Engineer: The target is the ribosomal processing cysteine protease Prp from Lactobacillales, with this sequence: MIKVQFKENQDKHFVSMEISGHAMAGDYGEDVVCAGVSALSIALVNNLERMAGIQALVESDPEAGYLYVELPRELTAEQRALVDILFEQCQLALKEDIASNYPDYVQYVQG

The starting nanobody, numbered sequentially like the target, is: DVQLQASGGGSVQAGGSLRLSCVASQNLSKFVFMGWYRQVPGSQRERVALITDIGEVYAGSVEGRFTISRDNAKNSIYLQMNNLKPEDSAVYYCRAKGYGSYWGQGTQVTVSS

A model of the two together, with the target as the first chain:
Amino acid sequence: MIKVQFKENQDKHFVSMEISGHAMAGDYGEDVVCAGVSALSIALVNNLERMAGIQALVESDPEAGYLYVELPRELTAEQRALVDILFEQCQLALKEDIASNYPDYVQYVQG
Amino acid sequence: DVQLQASGGGSVQAGGSLRLSCVASQNLSKFVFMGWYRQVPGSQRERVALITDIGEVYAGSVEGRFTISRDNAKNSIYLQMNNLKPEDSAVYYCRAKGYGSYWGQGTQVTVSS
Repeated sequence: MIKVQFKENQDKHFVSMEISGHAMAGDYGEDVVCAGVSALSIALVNNLERMAGIQALVESDPEAGYLYVELPRELTAEQRALVDILFEQCQLALKEDIASNYPDYVQYVQG
Repeated sequence: DVQLQASGGGSVQAGGSLRLSCVASQNLSKFVFMGWYRQVPGSQRERVALITDIGEVYAGSVEGRFTISRDNAKNSIYLQMNNLKPEDSAVYYCRAKGYGSYWGQGTQVTVSS
């Protein structure tokens, strides 16, 4: 079971994303779902750097299926606006397009 | 500052069990995650297990044999290590991730064949 959690501060700005769990190999639906989660999460990390110039703190263990992404505490207003869009895109995709459609494989954990 | 005290290491025969303990100087609710890492001389420190609000994460080599747990009242995490193998021999370190990362001093586990 893959679990996904996003956290926000009191001002409703994103702070972090955490993904844990390892999808079992051998089930076609499970393999596709795992690939989707990986693509969305990797794209978030890379696009924070490419588009917003943000070097997030990343803790990862690809073999165990673990990823933790934490935003810097200090962001400019311009960086915050772009980061919120990037995080919201990823959060909505994981929650509404993956977890909602594949609840046996992915659980969205409310933050 | 945060201090972590690891204990429970020792020598055991293959197939045996040990339980590691790590006590934090602060409430565990102040950390994003906590976990156990191990290091063999000449190698990098590797993640063994993590415990977070959304679950537990295990290295593939220990899955099904090791169990991480947390006791908030005692400010402690534990690693129950069952069916120990010689390749599990290492110095085990506990870690807590808050604003920064905090490490315990480590406890030696030695598994004889």

Analyst: Every structure and binding effect discussed here is computed rather than measured.

Engineer: The first round is G98D, at a CDR3 glycine with no steady target contact. Is it expected to enhance or reduce affinity?

Analyst: It is expected to enhance it, so this becomes the current lead. D98 only grazes the target's E70, but the binder's Y99 gains packing on target V15 and E70, and its framework R47 gains a salt bridge to target E59. Replacing a flexible glycine may help settle the loop.

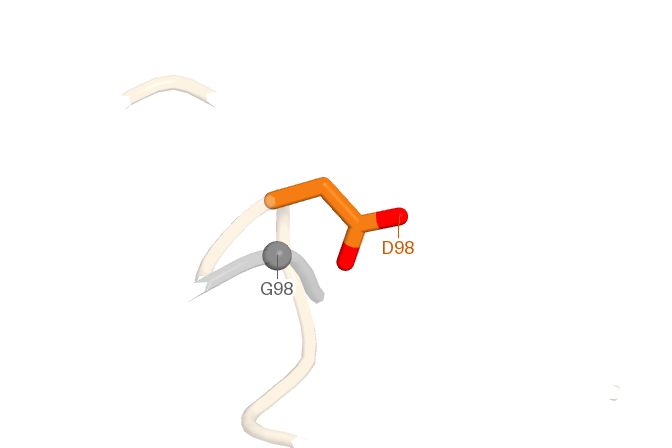
G98D, with no target residue near enough to draw; in close-ups, old side chains are gray, new ones orange and target residues blue. The close-ups each come from a single predicted structure, whose polar contacts are dashed; the discussion ignores those that don't recur across predictions.

Engineer: Next come T52V and I54H in CDR2. T52 hydrogen-bonds to the target's E18, while I54 lies against its K3, Q5, E18, I19, S20 and V109. Is this variant predicted to bind less well than the current lead?

Analyst: Yes, much weaker binding is predicted, with no reliable docking. Valine lacks the hydrogen-bonding hydroxyl, and histidine puts a polar ring where an aliphatic side chain fitted. Either could be responsible.

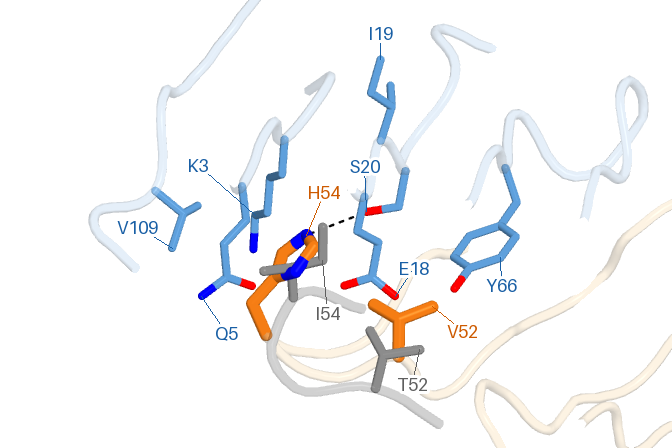
T52V and I54H with target K3, Q5, E18, I19, S20 and V109.

Engineer: In CDR1, V32 rests on the target's Y68, and F33 on its E59 and Y68. What do V32K and F33Y together do to the strength of the complex?

Analyst: They are predicted to weaken it greatly, leaving the binding mode uncertain. Both add polarity beside Y68, which may prefer nonpolar partners, though their effects can't be separated.

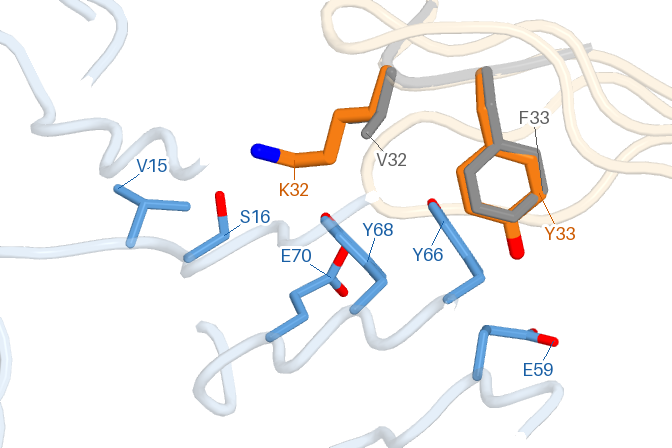
V32K and F33Y, overlaid on the earlier pose, with target E59, Y66 and Y68.

Engineer: In CDR2, G55 just brushes the target's S20, and V57 sits against its Y66. Is binding impaired by G55K with V57E?

Analyst: Yes, severely in the prediction, and no dependable pose emerges. Lysine may be too long for the glycine's space, or glutamate may be unwelcome beside the target's Y66 and acidic D61.

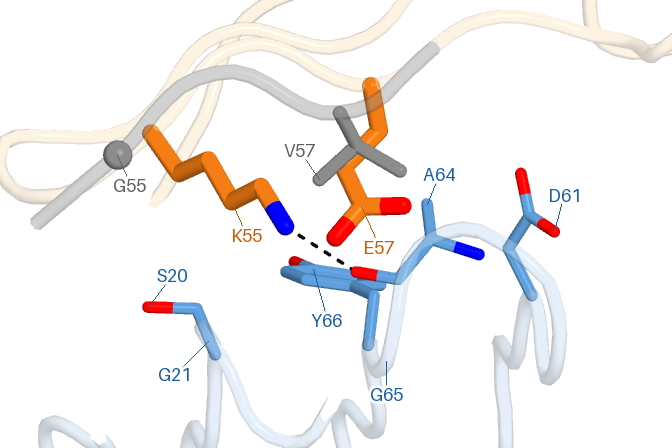
G55K and V57E with target S20, D61, A64 and Y66.

Engineer: L50 in CDR2 also leans on the target's Y66. Would L50W, paired with I54N at the isoleucine spanning target K3, Q5, E18 and their neighbours, hurt how this binder sticks?

Analyst: Yes, it's predicted to hurt badly, with no convincing placement on the target. Tryptophan could crowd Y66, and asparagine gives up a broad nonpolar contact. Both polar replacements for I54 come with a second mutation, so the case against them is only suggestive.

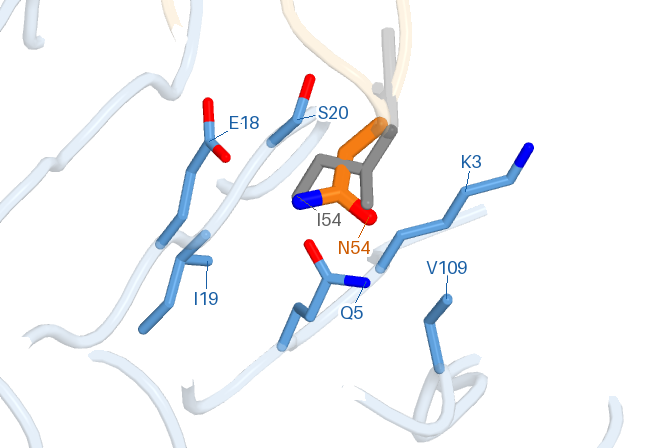
I54N, overlaid on the earlier pose, with target K3, Q5, E18, I19, S20 and V109.

Engineer: Y58 in CDR2 makes only glancing contact with the target's D61 and A64. Estimate whether Y58L improves, impairs or maintains binding.

Analyst: It likely impairs binding heavily, and the complex can't be modelled with confidence. Such faint contacts don't explain that. Perhaps the tyrosine supports the shape of CDR2 itself.

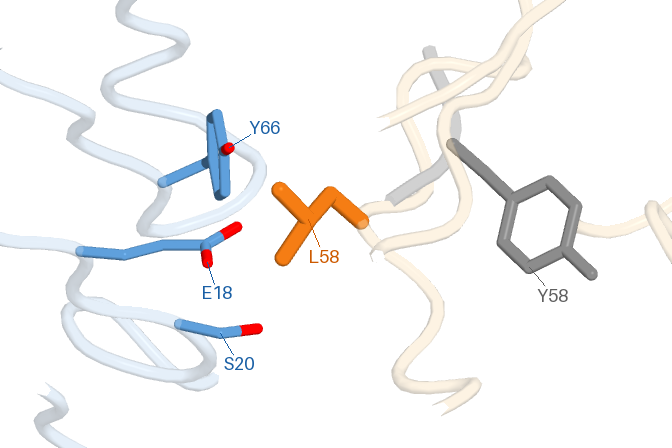
Y58L, overlaid on the earlier pose, with target E18, S20 and Y66.

Engineer: Y99 in CDR3 packs against the target's V15, E70 and R73 and hydrogen-bonds to the backbone of its L71. Is Y99I expected to raise or lower affinity?

Analyst: It is expected to lower it. Isoleucine keeps only the R73 contact, so it plausibly gives up the tyrosine's reach and hydrogen bond without offering anything in return.

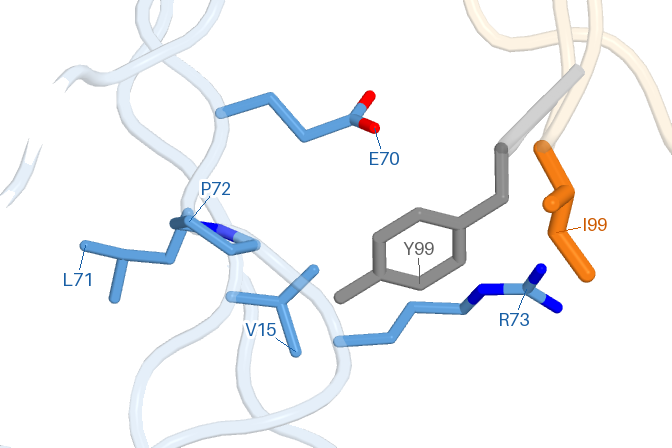
Y99I with target V15, E70, L71, P72 and R73.

Engineer: R95 in CDR3 forms a salt bridge with the target's E59. Would R95K be expected to bind less well than the current lead?

Analyst: Yes, weaker binding is predicted. Lysine keeps the salt bridge, though the binder's I54 loses touch with target I19. Charge alone seems insufficient, and arginine's broad guanidinium group may hold the carboxylate in a better geometry.

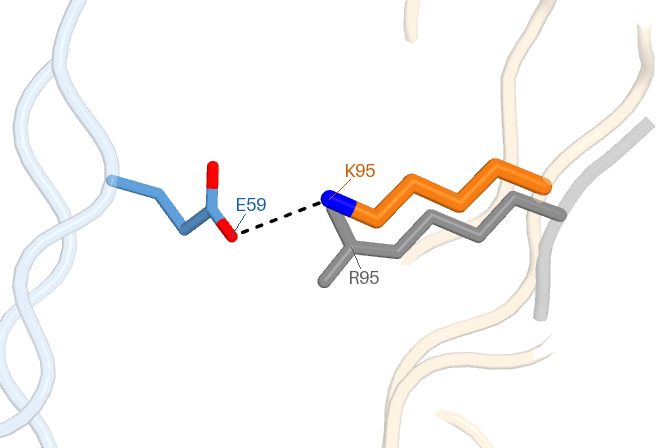
R95K with target E59.

Engineer: Back to V57, which rests on the target's Y66. What does V57F alone do to the complex?

Analyst: It weakens it sharply in the prediction, leaving no trustworthy pose. Phenylalanine is still hydrophobic, so its size or shape is the likely problem. Together with the earlier glutamate, that suggests a snug site for a small nonpolar residue.

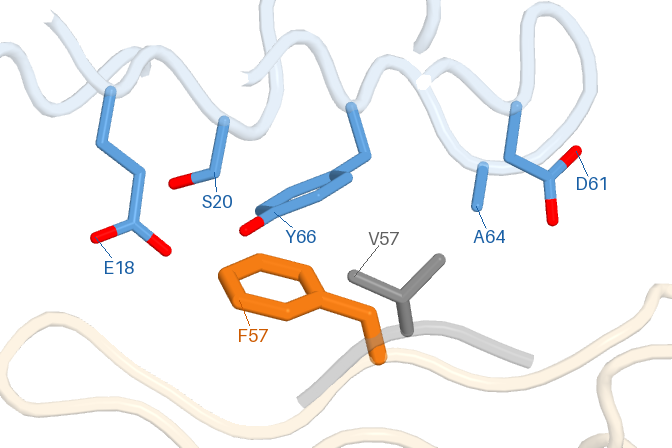
V57F with target E18, S20, D61, A64 and Y66.

Engineer: Y99D replaces the tyrosine touching the target's V15, E70, L71 and R73. Is binding impaired?

Analyst: No, it's predicted to be preserved, and the current lead stays. Aspartate retains only R73 as a partner, but forms a salt bridge with it. That may compensate for the lost ring in a way isoleucine cannot.

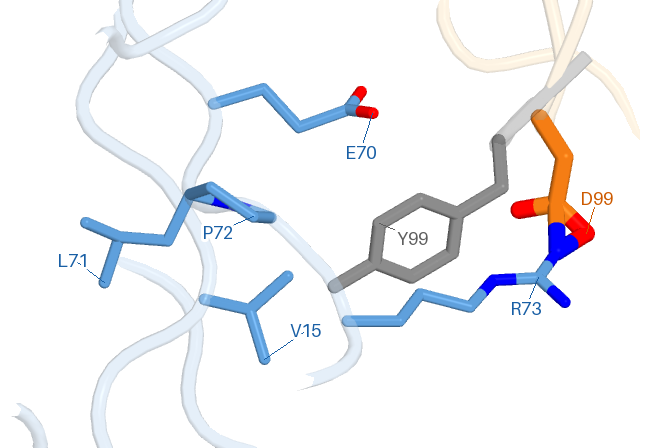
Y99D with target V15, E70, L71, P72 and R73.

Engineer: D53 in CDR2 makes a salt bridge with the target's K7. Would D53N hurt how the binder sticks?

Analyst: Yes, it's predicted to hurt. Asparagine only skims target Q5 and K7, and the salt bridge is gone. Since the two side chains are nearly the same size, the negative charge is probably what counts.

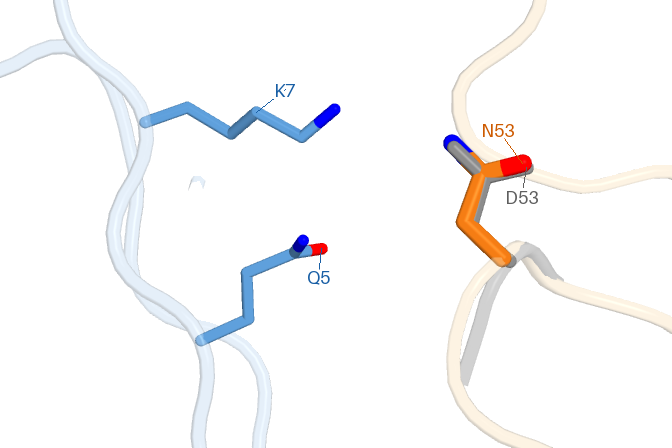
D53N with target Q5 and K7.

Engineer: A59 in CDR2 lightly touches the target's D61. Estimate whether A59K improves, impairs or maintains binding.

Analyst: It likely impairs binding severely, with no credible docked arrangement. A lysine near an aspartate looks attractive, and the contacts don't explain the loss. The position may lack room for a long side chain.

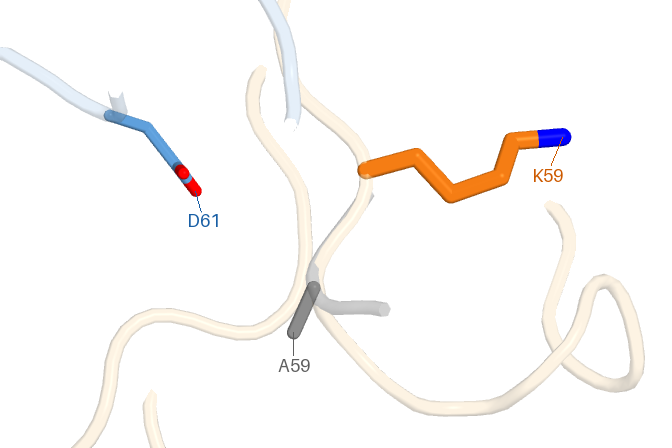
A59K, overlaid on the earlier pose, with target D61.

Engineer: The current lead's D98 only grazes the target's E70. Is D98Y expected to enhance or reduce affinity?

Analyst: It is expected to reduce it. Tyrosine finds no steady partner. The binder's R47 gains packing on target D61 but loses its salt bridge to E59 and hydrogen bond to the S60 backbone, while the binder's Y99 leaves target V15. The bulky ring may shift how the nanobody sits.

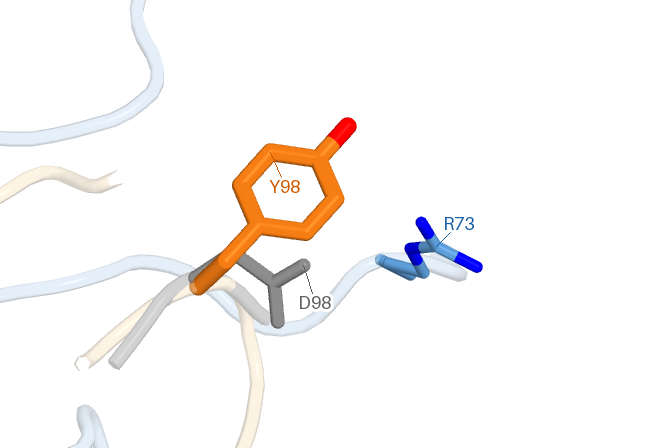
D98Y with target R73.

Engineer: F33 in CDR1 lies against the target's E59 and Y68. Is F33I predicted to bind less well than the current lead?

Analyst: No, better binding is predicted, and F33I joins G98D in the current lead. I33 contacts only Y68. The binder also loses V32's packing on target Y68, R47's salt bridge to E59 and Y99's packing on V15, so the contacts don't explain the gain. A smaller aliphatic side chain may simply fit better.

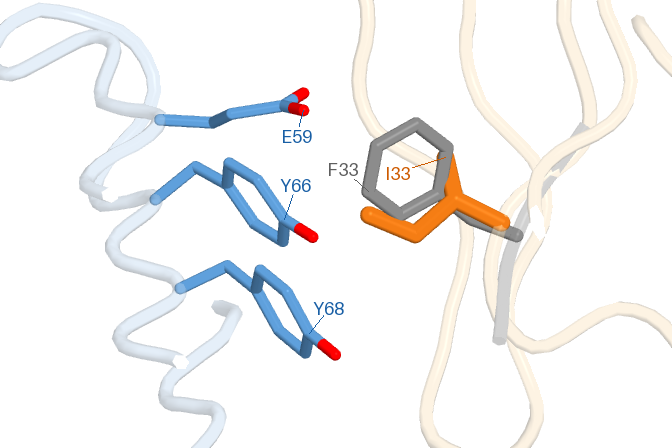
F33I with target E59, Y66 and Y68.

Engineer: Neither G55 in CDR2 nor G100 in CDR3 now touches the target steadily. What do G55A and G100D together do to the complex?

Analyst: They are predicted to strengthen it, and both enter the current lead. A55 meets the target's Y66, and D100 brushes its R73. The binder's Y99 gains packing on target P72 and a hydrogen bond to the R73 backbone, while its I54 loses target I19. Filling a small gap or steadying the loops could help, but neither mutation can take the credit alone.

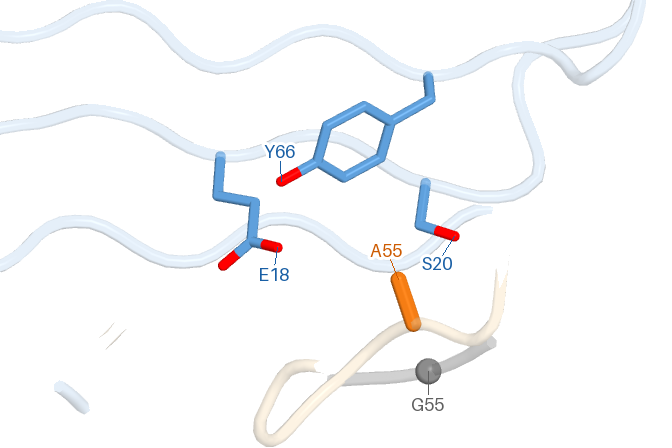
G55A with target E18, S20 and Y66.

Engineer: D98 still makes just a faint contact with the target's E70. Is binding impaired by D98Q?

Analyst: No, predicted binding holds about level, so D98 stays. Glutamine grazes E70 too, although the binder's Y99 loses its packing on target P72. The charge appears dispensable here, and a modest polar residue seems to suit better than glycine or tyrosine.

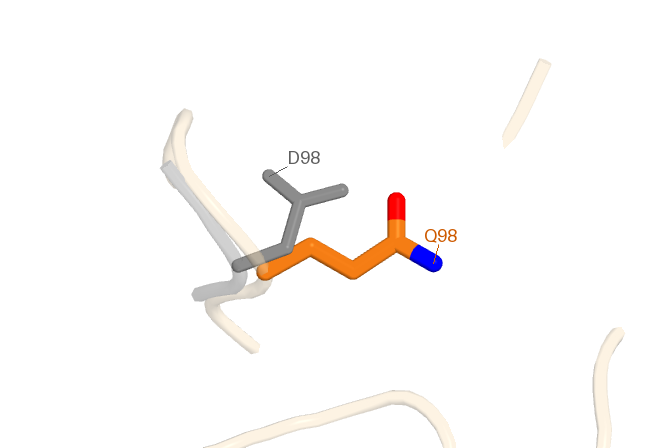
D98Q, with no target residue near enough to draw.

Engineer: T52 both hydrogen-bonds to the target's E18 and packs against it. Would T52S hurt binding?

Analyst: No, it likely has no real effect, and the current lead keeps threonine. Serine loses the packing but retains the hydrogen bond, while the binder's V32 picks up target K7 and its Y99 regains target V15. The hydroxyl seems to matter more than the methyl, consistent with the earlier pair containing T52V.

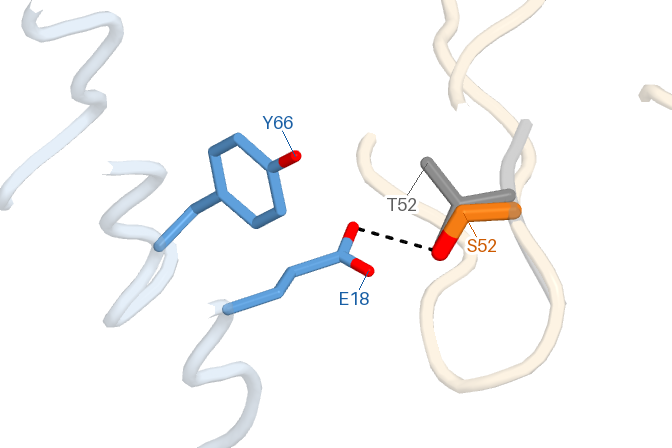
T52S with target E18 and Y66.

Engineer: A55 sits against the target's Y66. Estimate whether A55V improves, impairs or maintains binding.

Analyst: It likely impairs it. Valine touches target S20 as well as Y66, and the binder's I54 gains a backbone hydrogen bond to target K3, so added contacts are no guarantee. A branched side chain may crowd or strain this part of the loop.

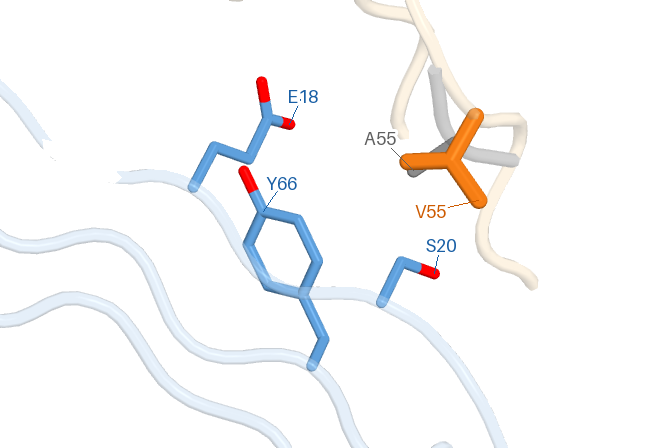
A55V with target E18, S20 and Y66.

Engineer: Y99 now packs against the target's E70, P72 and R73 and hydrogen-bonds to the backbone of its L71 and R73. Is Y99L expected to enhance or reduce affinity?

Analyst: It is expected to do neither, and the tyrosine stays. Leucine keeps only R73, just as isoleucine did, so the contacts don't explain their different outcomes. Side-chain shape or the intervening mutations may matter. Either way, the tyrosine's hydrogen bonds appear not to be essential.

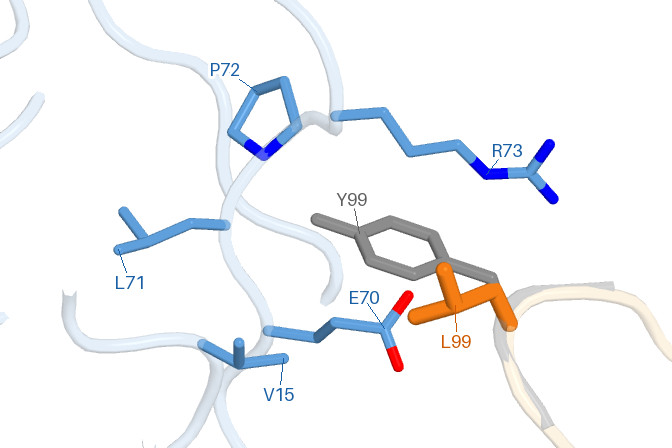
Y99L with target V15, E70, L71, P72 and R73.

Engineer: Which design comes out best overall?

Analyst: The one carrying F33I, G55A, G98D and G100D, which has a confidently modelled interface and is predicted to bind far better than the start: DVQLQASGGGSVQAGGSLRLSCVASQNLSKFVIMGWYRQVPGSQRERVALITDIAEVYAGSVEGRFTISRDNAKNSIYLQMNNLKPEDSAVYYCRAKDYDSYWGQGTQVTVSS

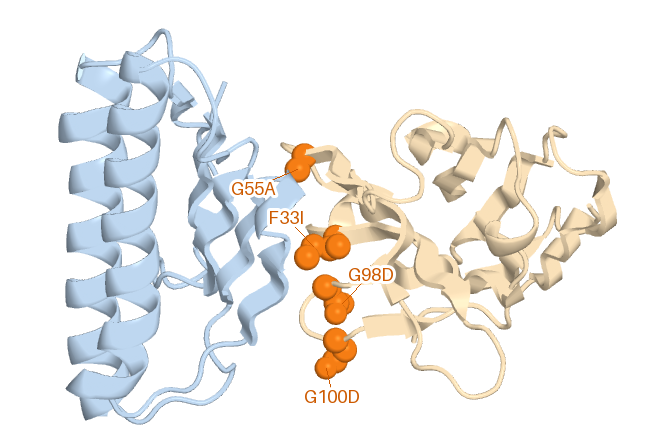
The final complex, with the target pale blue, the binder pale orange and side chains that differ from the start as orange spheres.

Engineer: What does this target want from a binder?

Analyst: The predictions favor compact nonpolar side chains against the target's two tyrosines: binder I33 on Y68, and L50, A55 and V57 on Y66. The binder's I54 covers target K3, Q5, E18 and V109, beside a hydroxyl at binder position 52 for target E18.

They also favor matched charges, with aspartate at binder position 53 for target K7, and arginine rather than lysine at 95 for target E59. The binder's R47 and K97 pair with target D61 and E70, though neither is varied here. A modest polar residue suits binder position 98, while 99 accepts tyrosine, aspartate or leucine against target R73, with isoleucine faring worse.

The predictions argue against valine at binder position 55, aromatic rings at 57 or 98, lysine at 59, neutralizing D53 and trading Y58 for leucine. Polar replacements for I54 also look risky, although that evidence comes only from paired mutations.